# Designing a minibinder for an oomycete peroxisomal membrane protein

The target was a peroxisomal membrane protein from Oomycota, possibly a single domain of it.

Target sequence: MIRNDCFVRTKALTSASIGVVGEIIAHGLKNKSLNGLSTRRMAAFGLYGGVMTAPIMHLWYGFLEKYRVNGKSLSPTLKLLLDRLVLTPPFLTITMTCLSLLTGSTIKSTKELLRRNYVAALMMNWKVWTCTQYLSFNYIPPHLRVFWGNIVALWWNCYLSLSS

Starting binder: GMFGVLWLNVVISLFIYIFKQQPKHSKFDRYMLRGLRKMAKINIKMAKKEKKEKGISKKEKKILKKSIKISKKQLKEVEKMLAKN

Modelled complex:
Amino acid sequence: MIRNDCFVRTKALTSASIGVVGEIIAHGLKNKSLNGLSTRRMAAFGLYGGVMTAPIMHLWYGFLEKYRVNGKSLSPTLKLLLDRLVLTPPFLTITMTCLSLLTGSTIKSTKELLRRNYVAALMMNWKVWTCTQYLSFNYIPPHLRVFWGNIVALWWNCYLSLSS
Amino acid sequence: GMFGVLWLNVVISLFIYIFKQQPKHSKFDRYMLRGLRKMAKINIKMAKKEKKEKGISKKEKKILKKSIKISKKQLKEVEKMLAKN
């Protein structure tokens, strides 16, 4: 109970930090300087990472690790398929919508953003996370996998920032 | 839209695969199966509606026809598992 709260807080702080750093990097890449950084955009990406991404992922992976088929845990391949095919499409929709609205876009502008970019973002999500999970499982020592995952997450948050 | 219909086909297929591996289903699993039944029924309705939309290409119409057939098969399979104890 207390330990779970501390662990969730650490994940939330990490996700929030990745969101903020990702926006800073994306802004620098887009404008070739850090001039004009939006406090609102940094807050939106950080808040979403800490409040939405971290808790949702905590609950989802908790379920995946606990669910048993004939007394056996789900295979890594099946966990990957559930991640990419079941969780990601609705979660990406929520993410793009929330980030668009939090950064000050109208509902109409948000709908246009989704119509324009959603399929490309989903395909990029599938490519990046499938490839990096394959690399993590086959080439990354277990004690470095969290660090590897955070690097990939930073890249992904930067992508989301550039696309918004 | 058509993406949502195809996505539900994939999602329902994946869960059918998982539940078919089990000889007996828990209360949670049976709850999920009832949800899948509803999702399959909704997907059939959505696919039929999308197939009737104006401006739909012949290729899209063929894909939606196939999706309806798959959804009906999925519904039958889920109902079979629900009837089994």

All the structures and effects described here were computed predictions, and none was confirmed by experiment.

1. W7->V + I18->D + Q21->S was predicted to impair binding severely. In the binder's first helix, W7 had hydrogen-bonded to the backbone of target L85 and rested against P89 and P90, I18 had met target L78 and L82, and the backbone of Q21 had bonded to target N70. The variant could not be placed reliably. Losing the large ring and putting a charge beside leucines were both plausible causes.

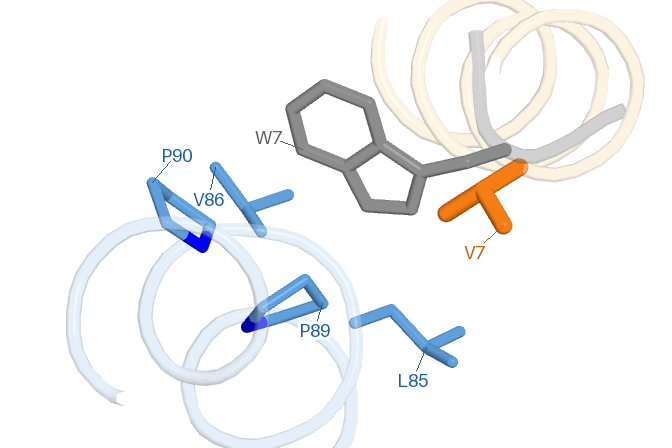
W7->V overlaid on the earlier pose near target L85, V86, P89 and P90, with the old side chain gray, the new one orange and target residues blue. Here and below, any dashes link polar atoms that lie close in one sampled model; a bond that most other predictions lack is treated as absent in the text.

2. F19->I + F28->L + M39->L left predicted binding about the same. Binder position 19 only grazed target Y67 with either side chain, and position 39 stayed off the interface. In the second helix, L28 kept the phenylalanine's contact with Y67 but lost target F63, while binder I18 and M32 gained contact with Y67, perhaps compensating. The starting design remained the current lead.

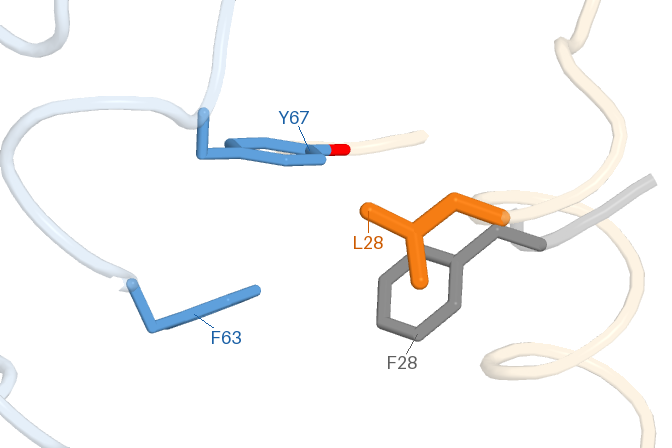
F28->L beside target F63 and Y67.

3. With F15->L + F19->L + Q21->H, the design was expected to be a much weaker binder. No dependable pose emerged. Binder F15 had covered target L82 and V86, and a smaller leucine may have filled that greasy surface poorly, but its effect could not be separated from the changes near target Y67 and N70.

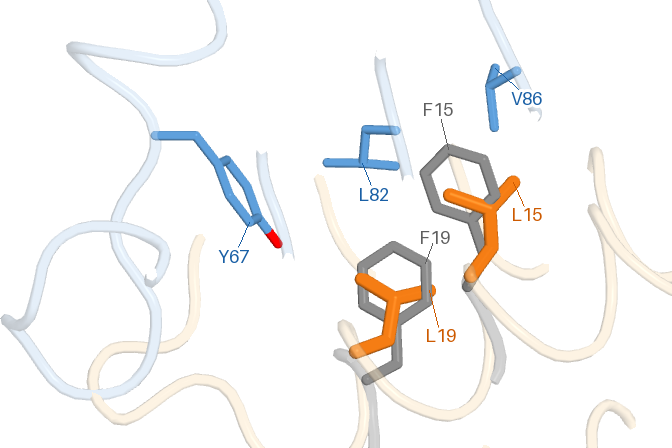
F15->L and F19->L overlaid on the earlier pose, with target Y67, L82 and V86.

4. I18->W + F19->A + Q21->Y was also predicted to impair binding greatly, and its placement was uncertain. Binder I18 had fitted against target L78 and L82, and Q21 had sat by the loop carrying target N70. Large aromatic rings at both positions may have crowded that corner.

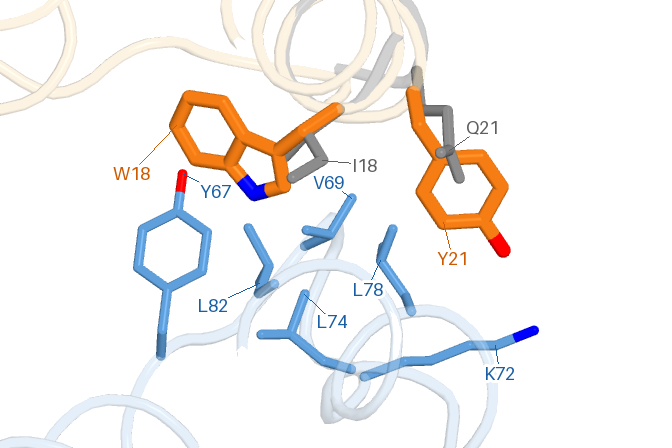
I18->W and Q21->Y overlaid on the earlier pose, with target Y67, V69, L78 and L82.

5. F28->V alone was predicted to improve binding, and the variant became the current lead. Curiously, F28 had touched target F63 and Y67, whereas the valine made no lasting contact. Elsewhere, binder Y17 gained target V69 and L78, and I18 gained Y67, while contacts of binder F3 with L122, W7 with P90 and F15 with L82 fell away. Removing the ring may have let the binder settle differently against the target's loop.

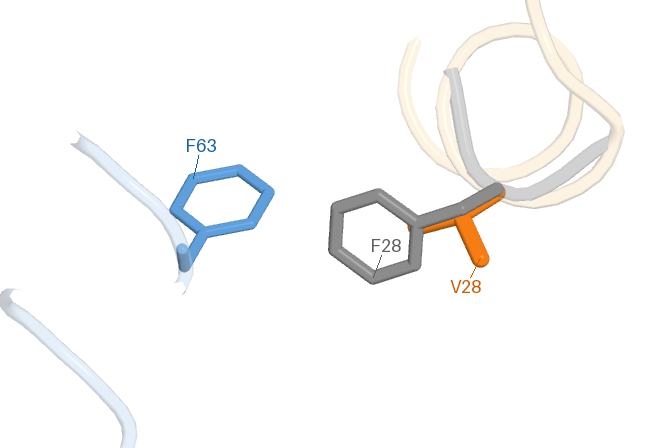
F28->V near target F63, with the old binder overlaid on the new pose.

6. Y17->L gave what was expected to be a far weaker binder, with no trustworthy pose. The binder's tyrosine had spanned target V69 in the loop and L78 in a helix. Leucine is hydrophobic too, so the likely loss was the reach or flat face of the ring.

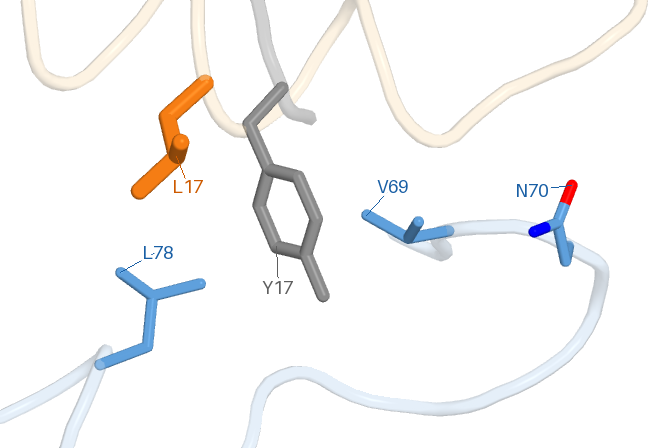
Y17->L with target V69, N70 and L78.

7. For Y17->V + I18->V + F19->L, the prediction was again severely impaired binding. These binder residues had together covered target Y67, V69, L78 and L82, and all became smaller. The complex was poorly defined, and given the previous trial, losing Y17 might have been enough.

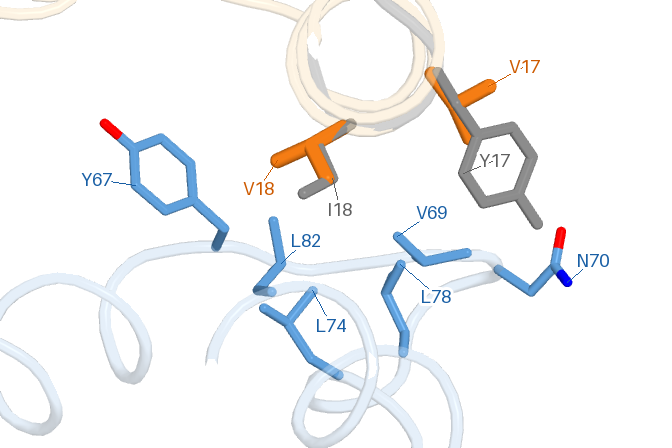
Y17->V and I18->V overlaid on the earlier pose, with target Y67, V69, L78 and L82.

8. W7->H + F19->L + L36->A was expected to make a stronger binder, and all were carried into the current lead. Binder H7 kept the hydrogen bond to the backbone of target L85 and traded contact with P89 for L85 and W126. Like tryptophan, histidine has a ring NH to offer a backbone carbonyl. Binder L19 still met target Y67, A36 stayed off the interface, and V28 now reached target F63. No single mutation could be credited, though F19->L now looked less to blame in trials 3 and 7.

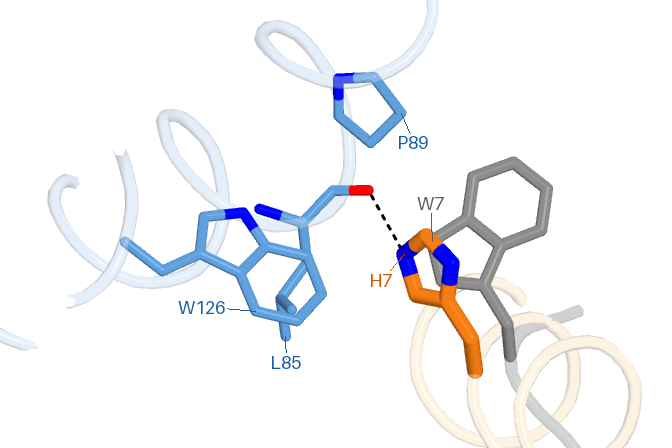
W7->H with target L85, P89 and W126.

9. L14->H + L19->M + M32->F was predicted to impair binding sharply, leaving no reliable pose. Binder L14 had nestled against target L81 and L82, L19 against Y67, and M32 against F63. A polar histidine probably suited the leucine patch badly, although a rigid ring at 32 could also have interfered.

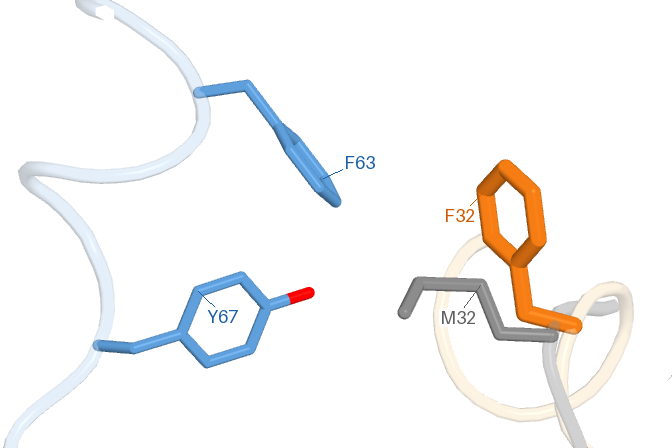
M32->F overlaid on the earlier pose, with target F63 and Y67.

10. The variant H7->L + Q22->E + D29->R was expected to be a much weaker binder. It could not be positioned with confidence, and each mutation altered a hydrogen-bonding residue of the binder: H7 had bonded to the backbone of target L85, Q22 to the backbone of R68, and D29 to Y67. Leucine has no side-chain donor, glutamate lacks glutamine's amide NH₂, and arginine reverses the aspartate's charge.

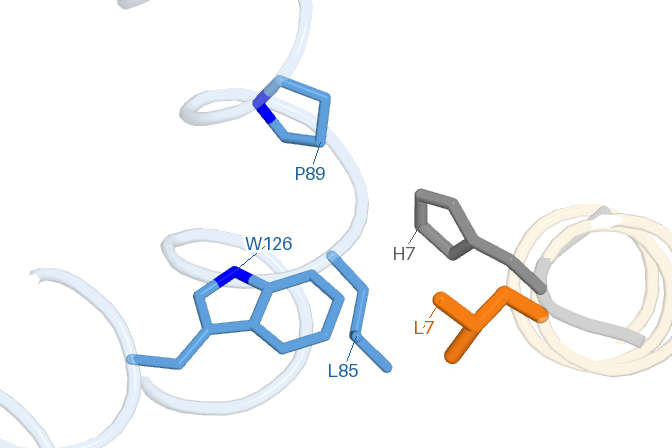
H7->L overlaid on the earlier pose, with target L85, P89 and W126.

11. L33->A + K76->A + K84->A was predicted to improve binding and became the current lead. None of these positions, in the binder's second and third helices, held a contact with the target before or after. Still, binder F3 gained target L122 and W126, and Q22 gained a hydrogen bond to Y67, while H7 lost its nonpolar contact with L85, V11 lost V86 and Y17 lost V69. Alanine favors helices, so an indirect effect through the fold was possible, but the contacts did not reveal the cause.

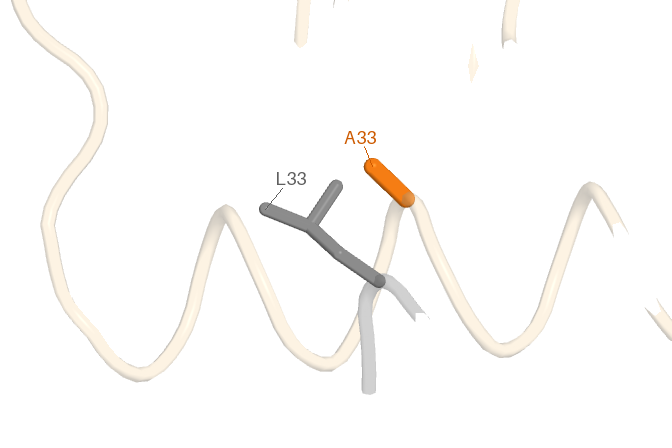
L33->A, with no target residue close enough to draw.

12. G4->V + K51->A + L64->Y made no appreciable difference to predicted binding. These positions, spread over the binder's helices, stayed clear of the target. Binder H7 regained its nonpolar contact with target L85, but the current lead was kept.

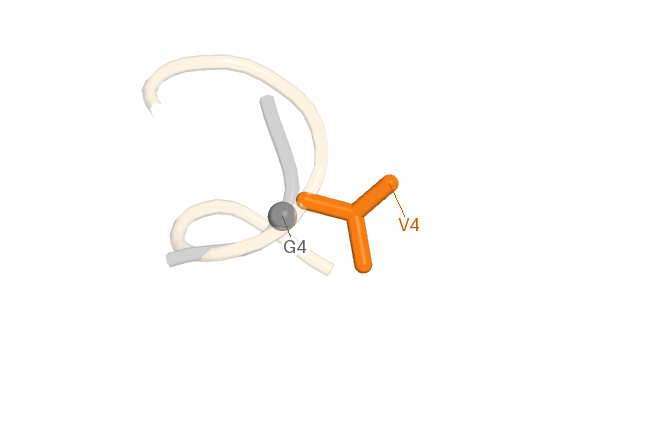
G4->V, with no target residue close enough to draw.

13. After K73->I, the design was expected to bind about as well as the current lead, and the mutation was not kept. Neither side chain engaged the target from the binder's third helix, which probably explained why removing a charge mattered so little.

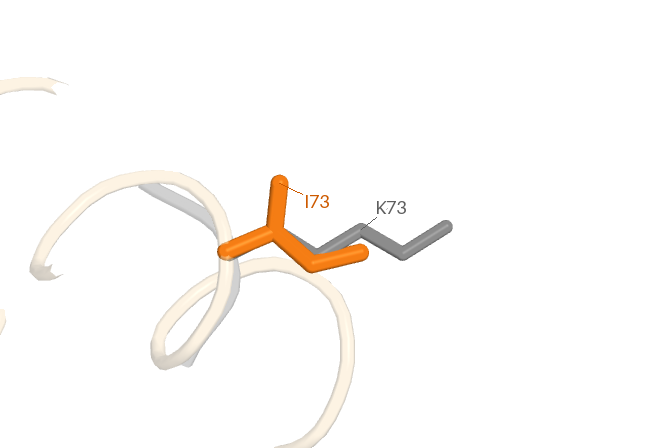
K73->I, with no target residue close enough to draw.

14. V10->I + V11->K + Q22->E was predicted to impair binding heavily, and no convincing pose was found. Binder V10 had brushed target L85 and V11 had lain against it, an unwelcoming place for lysine. From a binder loop, Q22 had hydrogen-bonded to target Y67 and the backbone of R68 and N70. Glutamate had now appeared there in two unfavorable trials, though never alone.

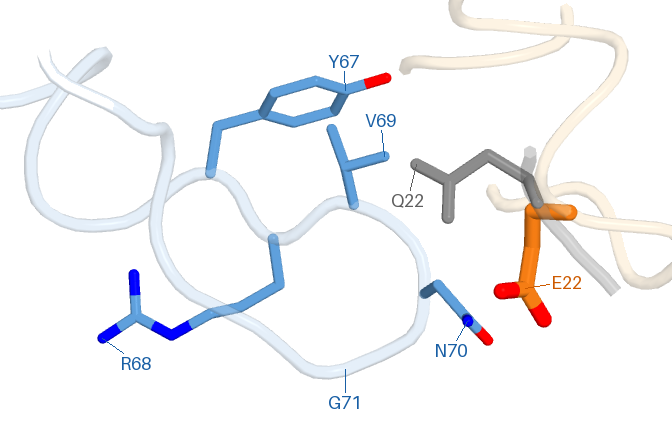
Q22->E overlaid on the earlier pose, with target Y67, R68, V69 and N70.

15. E53->R left expected binding essentially unchanged and was not carried forward. The position lay in a binder loop with no persistent target contact, and even a charge reversal was tolerated.

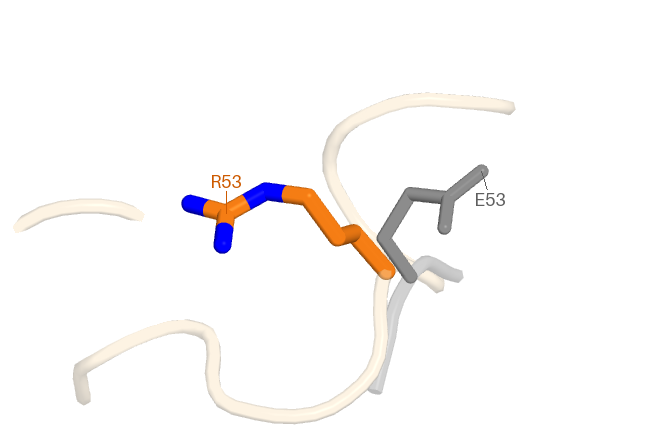
E53->R, with no target residue close enough to draw.

16. Q22->W + V28->W + M32->E yielded what was expected to be a far weaker binder, with an unresolved pose. Tryptophan was unlikely to reproduce the hydrogen bonds of binder Q22 to the target's loop. The other mutations put bulk where V28 had met target F63 and Y67, and charge where M32 had met Y67. Any of them could have contributed.

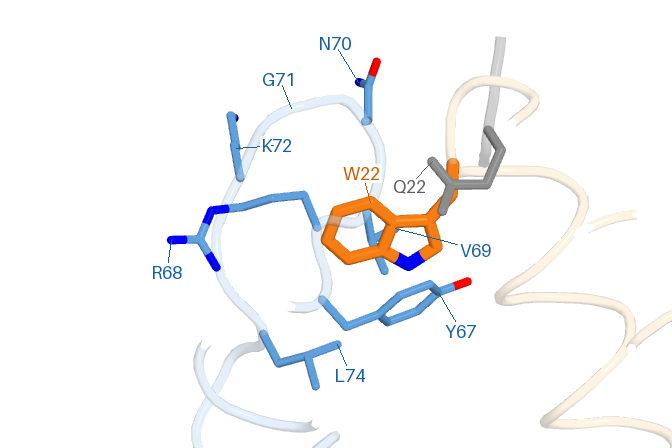
Q22->W overlaid on the earlier pose, with target Y67, R68, V69 and N70.

17. H7->F by itself was predicted to impair binding drastically, and the binder had no reliable placement. The histidine had bonded to the backbone of target L85 while touching P89 and W126. Phenylalanine kept a ring but offered no side-chain donor. Since tryptophan and histidine both supported a pose, whereas variants with valine, leucine or phenylalanine did not, the hydrogen bond was probably what mattered.

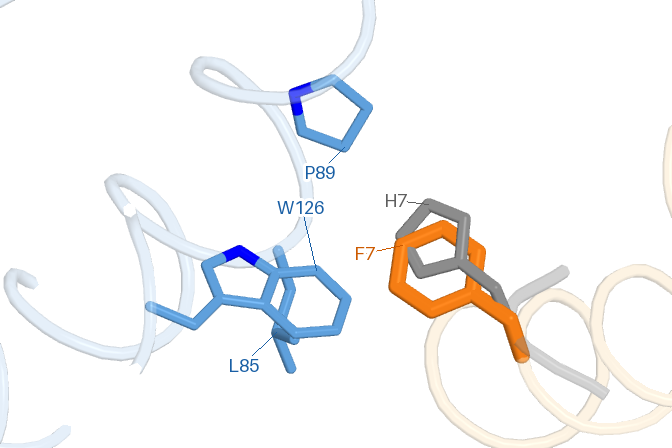
H7->F with target L85, P89 and W126.

18. With V11->I, the design was expected to be a much weaker binder. Here a pose survived, and the binder's isoleucine touched target L85 just as the valine had. The contacts did not explain the drop, though the site may have had little room for an extra carbon.

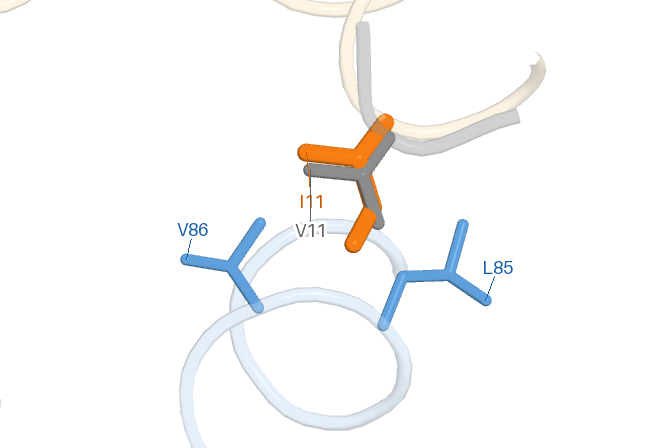
V11->I with target L85 and V86.

The best design overall came from trial 11 and carried W7->H + F19->L + F28->V + L33->A + L36->A + K76->A + K84->A. It was expected to be a far stronger binder than the start, and its interface was modelled with confidence.

Final binder: GMFGVLHLNVVISLFIYILKQQPKHSKVDRYMARGARKMAKINIKMAKKEKKEKGISKKEKKILKKSIKISKKQLAEVEKMLAAN

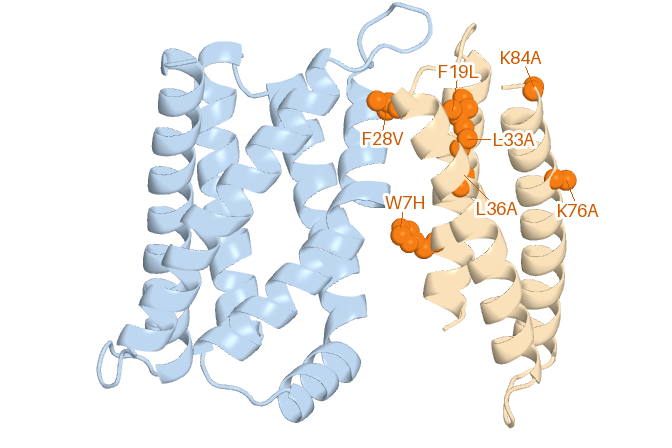
The whole final complex, with the target pale blue, the binder pale orange and side chains that differ from the start as orange spheres.

For this target, the predictions favored a largely hydrophobic first helix with polar anchors at either end of its contact surface. Binder F3 covered target L122, M123 and W126, while V11, L14, F15 and I18 followed the patch formed by target L78, L81, L82, L85 and V86. Position 11 preferred valine to isoleucine, and position 17 preferred tyrosine to leucine in the design where that was tested. One anchor was a ring with a hydrogen-bond donor at binder position 7, facing the backbone of target L85. The other was binder Q22, bonding to the target's Y67 to N70 loop, with D29 also bonding to Y67. Beside target F63 and Y67, the favored arrangement was a small valine at binder position 28, with M32 against Y67.

The predictions argued against a purely nonpolar residue at position 7. More tentatively, since these mutations came in combinations, they also disfavored charged or polar side chains at 11, 14 and 18, large rings at 18 and 28, and any replacement tried for Q22.